# A nanobody against a bacterial calcium-binding protein

The target is a bacterial calcium-binding protein, or possibly one domain of it. Its site is mostly helical, with flanking loops, and mixes acidic side chains with hydrophobic ones.

Target sequence: MIEEATVDAYNDEEQASGFLTMIQDHLPCSFTALVVGEPVQVVGFDFGEPYETIVMAVCRRKGKRYKINVTTLEWPGPPPQGAEWIEAYRAWLRGT

Starting nanobody: EVQLVESGGGLVQPGGSLRLSCAASGVDFSNAIVGWFRQAPGKGREFVATHGRRSGGERTNYADSVKGRFTISRDNAGNSVYLQMNSLRAEDTAVYYCLFLKFDSSGSRKATPYWGQGTQVTVSS

All structures and binding outcomes here are computed, not measured. Numbering runs sequentially along each chain, without an antibody numbering scheme. Each step mutates the binder and compares it with the parent sequence, the best design so far.

## Step 1: N31D

Should N31D bind the target worse than the parent sequence? Yes, far worse, by prediction. Asn31 in the binder's CDR1 hydrogen-bonds to the target's Glu14, whereas the Asp variant has no reliable pose. A negative charge beside that glutamate probably brings repulsion.

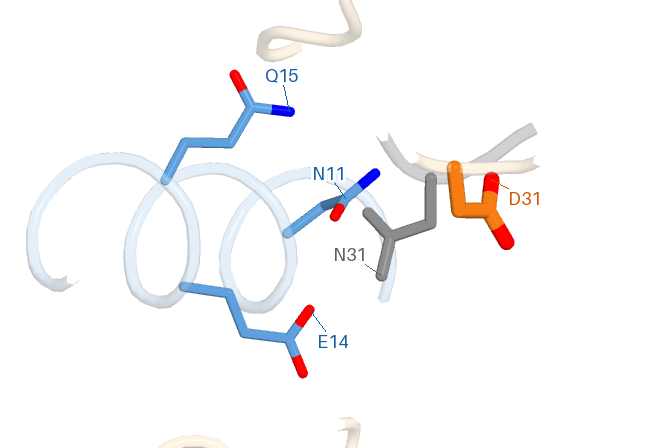
N31D with the target's Asn11, Glu14 and Gln15, showing the old side chain in gray, the new in orange and target residues in blue. These views use one predicted model apiece and draw its polar contacts as dashes; some don't hold up in repeat predictions, and the text doesn't count them.

## Step 2: A111G

Could A111G give the binder a tighter hold? No, a much looser hold is predicted. Ala111 in CDR3 rests against the target's Gly18 and Met22, and with glycine no convincing complex forms. Removing the methyl group may leave a gap and make the loop floppier.

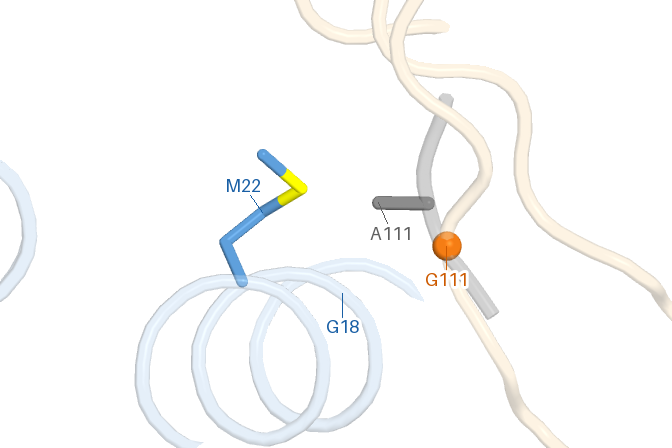
A111G with the target's Gly18 and Met22.

## Step 3: I33N/L101Y

Would I33N/L101Y bind more weakly or more strongly? Much more weakly, the prediction says. Ile33 in CDR1 lies against the target's Gln15 and Phe19, and Leu101 in CDR3 against its Met22 and Trp85. The variant's pose is uncertain. Polar asparagine or bulky tyrosine could disturb this largely hydrophobic surface, but their effects cannot be separated.

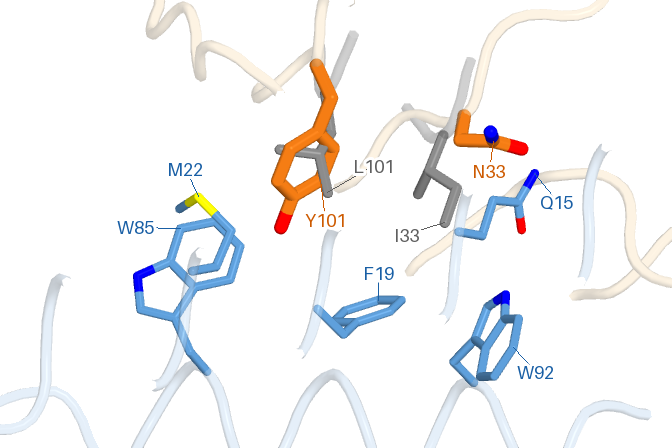
I33N/L101Y laid onto the earlier pose, with the target's Gln15, Phe19, Met22, Trp85 and Trp92.

## Step 4: I33M/D104S

What does I33M/D104S do to complex formation? It is predicted to favor it, and the variant becomes the parent sequence. Met33 keeps isoleucine's contact with the target's Phe19 but leaves Gln15. CDR3 position 104 has no steady contact either way. The binder also loses Arg53's salt bridge to target Asp8 and Arg54's packing against target Asp12, so contacts do not explain the gain. Flexible methionine or reduced negative charge might help.

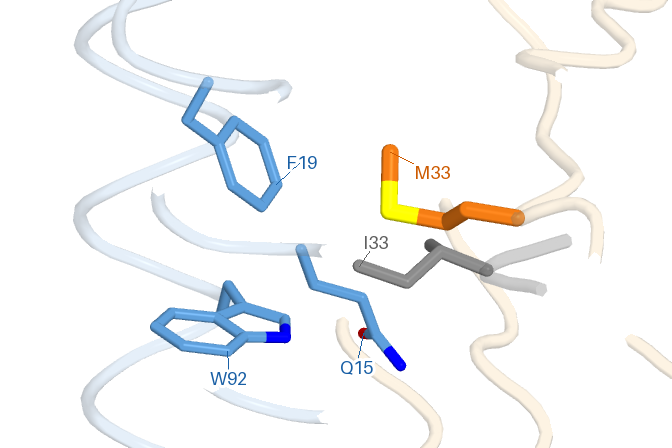
I33M with the target's Gln15, Phe19 and Trp92.

## Step 5: L101A

Is L101A expected to bind worse than the parent sequence? Yes, much worse. Leu101 here covers the target's Gly18 and Met22, while the alanine variant finds no dependable pose. Alanine is probably too short to fill this hydrophobic space.

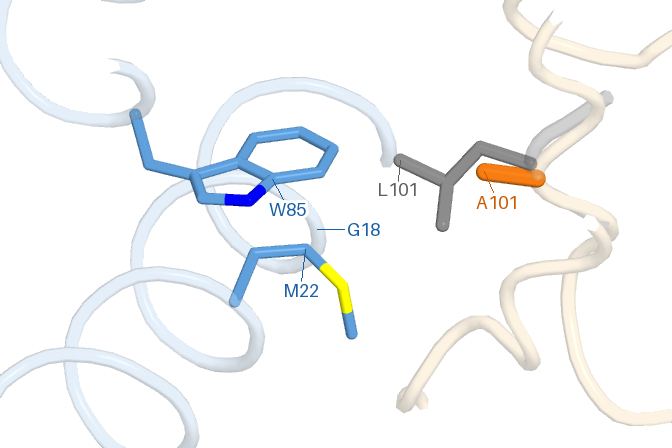
L101A laid onto the earlier pose, with the target's Gly18, Met22 and Trp85.

## Step 6: S55R/S105G

Could S55R/S105G tighten the hold? Yes, a tighter hold is predicted, and both mutations carry forward. In CDR2, Ser55 only brushes the target's Val7 and Asn11, and Arg55 only brushes its Glu3 and Asp8. CDR3 position 105 makes no lasting contact before or after. Positive charge near acidic residues may help, as may glycine's flexibility, but neither is tested alone.

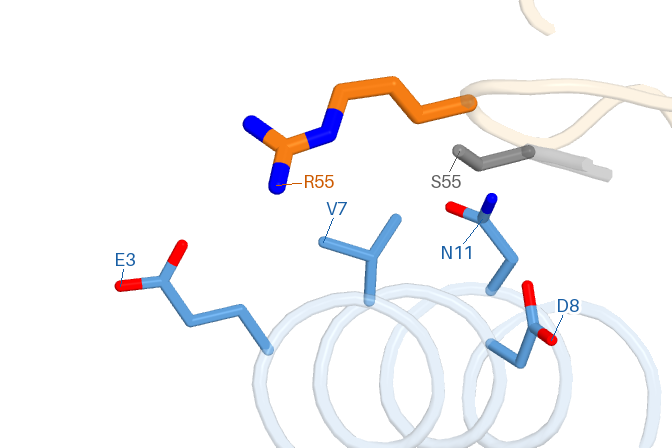
S55R with the target's Glu3, Val7, Asp8 and Asn11.

## Step 7: G57S

Would G57S make binding weaker or stronger? Stronger, by prediction, so it joins the parent sequence. Neither residue at this CDR2 position steadily touches the target. Elsewhere, the binder's Met33 gains a backbone hydrogen bond to target Tyr10 and packs against target Trp92, while the binder's Arg53 settles against Tyr10. Serine may act indirectly by restricting the loop's shape.

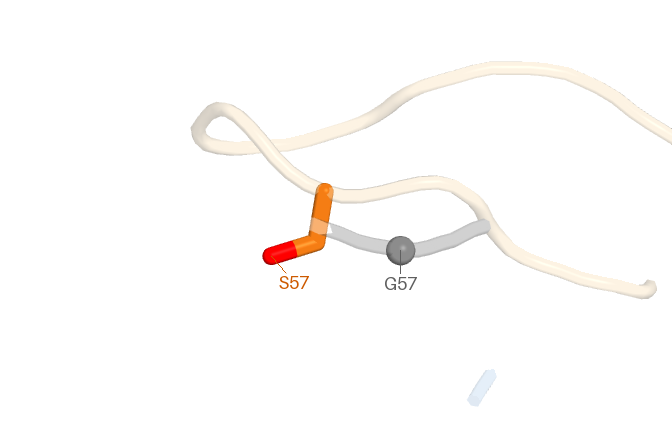
G57S with the old binder laid onto the new pose, and no target residue near enough to draw.

## Step 8: N31K/E58T

How does N31K/E58T affect complex formation? It is predicted to change little, and the parent sequence stays. Position 31 now only grazes the target's Tyr10, as Asn or Lys, and CDR2 position 58 only grazes its Thr96, as Glu or Thr. Both seem peripheral. The binder's Arg53 loses its salt bridge to target Asp8, present in this parent, at no evident net cost.

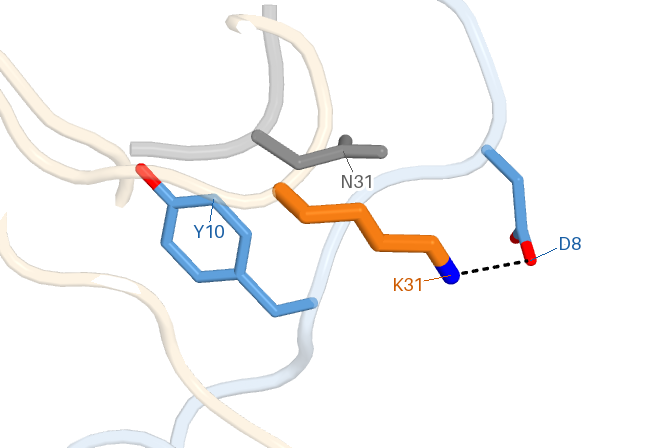
N31K with the target's Asp8 and Tyr10.

## Step 9: R53F

Should R53F bind worse than the parent sequence? Yes, the predicted loss is large. Phenylalanine keeps Arg53's packing on the target's Tyr10 and backbone hydrogen bonds to its Gln15 and Trp92, but cannot form the Asp8 salt bridge. Backbone bonds from binder Ala32 and Met33 to target Tyr10, and from binder Thr60 to target Thr96, also disappear. Since step 8 tolerates losing the bridge, arginine's overall charge or shape may matter more.

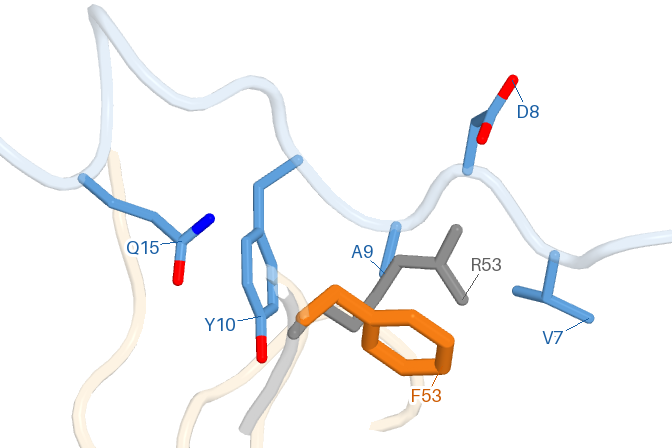
R53F with the target's Val7, Asp8, Ala9, Tyr10 and Gln15.

## Step 10: N31Y

Could N31Y give a tighter hold? No, the predicted hold stays similar, and the mutation is not kept. Where asparagine skims the target's Tyr10, tyrosine lies against its Thr6, Ala9 and Tyr10 and makes a backbone hydrogen bond to Tyr10. The binder's Arg53 again loses its salt bridge. Extra contact at this edge brings no net benefit.

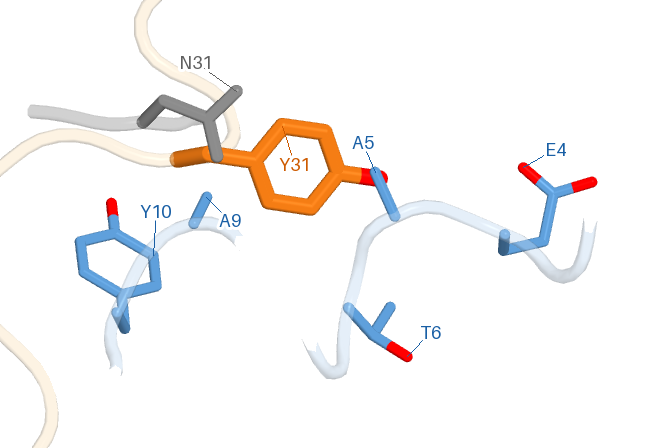
N31Y with the target's Glu4, Ala5, Thr6, Ala9 and Tyr10.

## Step 11: L101E

Would L101E bind more weakly or more strongly? Far more weakly, according to the model. Leu101 nestles against the target's Met22 and Trp85, and the glutamate variant cannot be placed confidently. Burying a charge there is probably costly. Together with L101A, this suggests a need for both size and hydrophobicity.

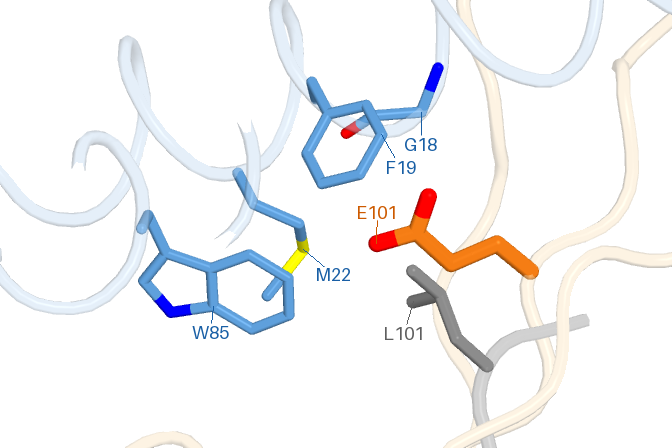
L101E with the target's Gly18, Phe19, Met22 and Trp85.

## Step 12: K110R/P113T

What is predicted for complex formation with K110R/P113T? It is strongly disfavored. In CDR3, Lys110 leans on the target's Ser17 and Pro113 on its Met22, whereas Arg110 merely skims Thr21 and Thr113 skims Met22. Binder Phe103 gains contact with target Glu14, but binder Met33 loses its hold on target Tyr10 and Trp92, and framework Phe47 leaves target Glu84. Proline may brace the loop, though either mutation could be responsible.

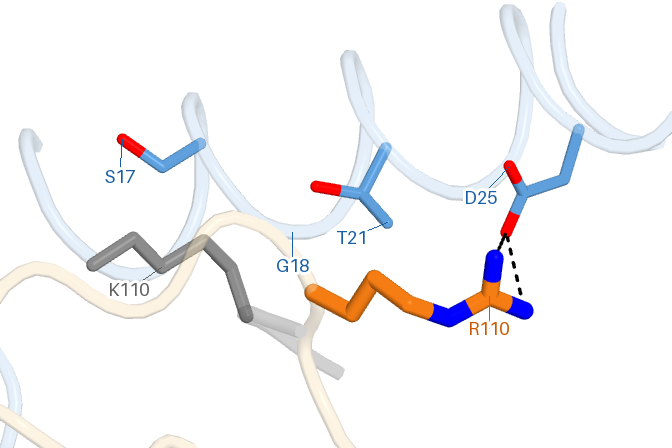
K110R with the target's Ser17, Gly18, Thr21 and Asp25.

## Step 13: A32I

Is A32I expected to bind worse than the parent sequence? No, about the same, and the parent sequence stays. Ala32 in CDR1 makes a backbone hydrogen bond to the target's Tyr10, while isoleucine has no steady contact. The binder also loses Met33's bond to Tyr10 and Arg53's salt bridge, suggesting these links are dispensable.

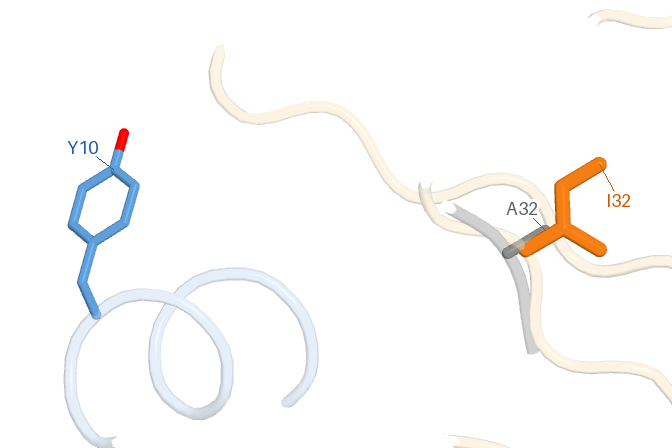
A32I with the target's Tyr10.

## Step 14: F103I/R109G

Could F103I/R109G tighten the hold? No, a similar hold is predicted, so neither is kept. In CDR3, Ile103 retains phenylalanine's contact with the target's Gln15 and Gly18, trading Tyr10 for Glu14. Arg109's salt bridge to target Asp25 gives way to a backbone hydrogen bond from Gly109 to target Thr21, which binder Ala111 now also touches. These gains may offset the losses, which include the same Tyr10 bonds and Arg53 bridge as in step 13.

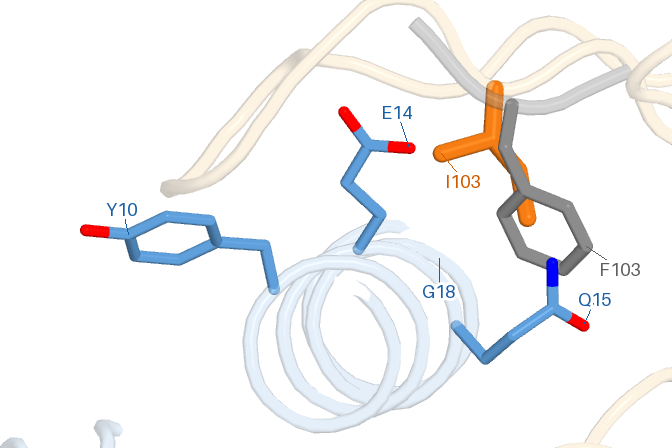
F103I with the target's Tyr10, Glu14, Gln15 and Gly18.

## Step 15: R53I/F103K

Would R53I/F103K bind more weakly or more strongly? Much more weakly, by prediction. Ile53 touches the target's Asn11 and keeps the backbone bond to its Gln15, but loses arginine's links to Asp8, Tyr10 and Trp92. Lys103 contacts target Glu14 instead of Tyr10, Gln15 and Gly18. CDR1 also loses its Tyr10 bonds and Trp92 packing, despite new contacts elsewhere. Losing arginine could suffice, given R53F, but lysine's share is unknown.

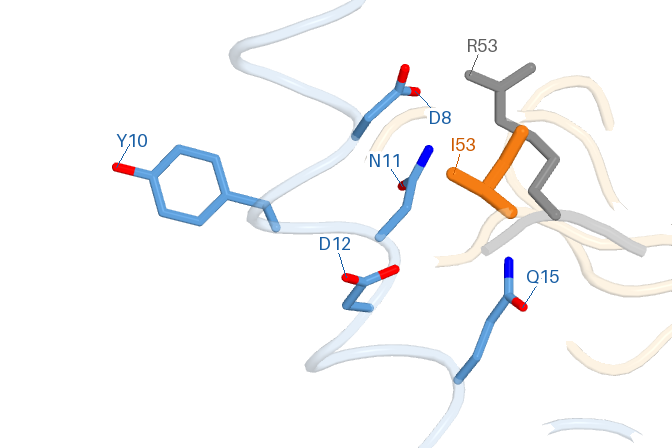
R53I with the target's Asp8, Tyr10, Asn11, Asp12 and Gln15.

## Step 16: R53D

How does R53D affect complex formation? It is predicted to disfavor it strongly. Arg53 pairs with the target's Asp8 and contacts its Tyr10, Gln15 and Trp92, while the aspartate variant has no trustworthy pose. Like the other replacements, aspartate lacks arginine's reach and positive charge, and it probably also repels Asp8.

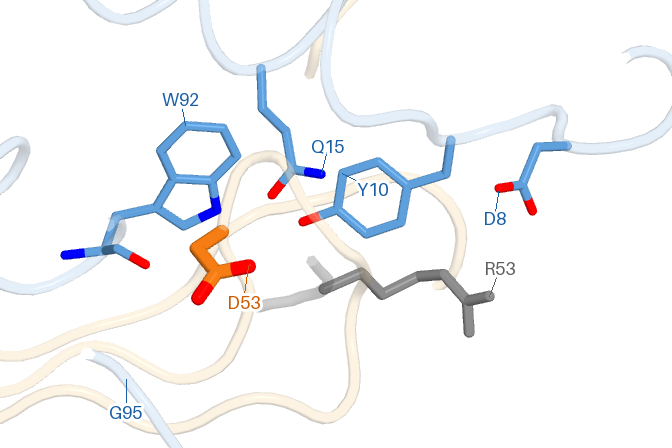
R53D laid onto the earlier pose, with the target's Asp8, Tyr10, Gln15, Trp92 and Gly95.

## What the target wants

The best design comes from step 7 and carries I33M/S55R/G57S/D104S/S105G. It is predicted to bind far better than the starting nanobody, with a confidently modelled interface.

Final sequence: EVQLVESGGGLVQPGGSLRLSCAASGVDFSNAMVGWFRQAPGKGREFVATHGRRRGSERTNYADSVKGRFTISRDNAGNSVYLQMNSLRAEDTAVYYCLFLKFSGSGSRKATPYWGQGTQVTVSS

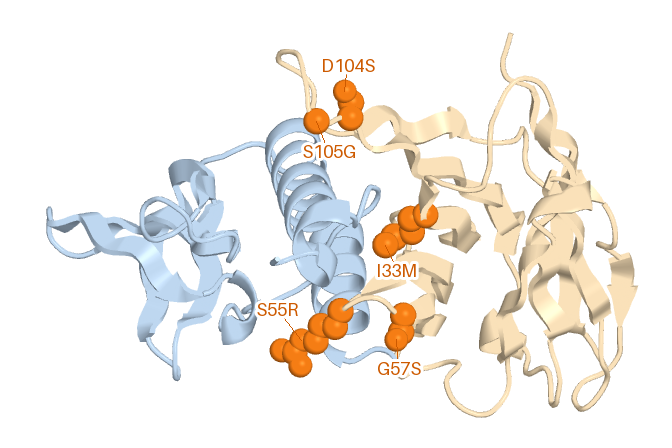
The final complex, with the target pale blue, the binder pale orange and side chains that differ from the start as orange spheres.

The predictions favor hydrophobic cover for the target's helices: binder Leu101 against Met22 and Trp85, Ala111 against Gly18 and Met22, and Met33 against Phe19 and Trp92. Pro113 and Lys110 seem worth keeping, though they are only tested together. Framework Phe37, Phe47 and Trp115, along with CDR3's Leu99, cover the target's helix from Glu84 to Ala91 but are never varied.

In CDR2, the predictions favor arginine at 53, facing the acidic loop, and serine over glycine at 57. Arg55, Ser104 and Gly105 appear only in favorable pairs. Binder positions 31, 32 and 58 tolerate some change, as do 103 and 109 together. The changes to avoid are aspartate at 31 near the target's Glu14, shrinking or charging Leu101, trimming Ala111 to glycine, and replacing Arg53.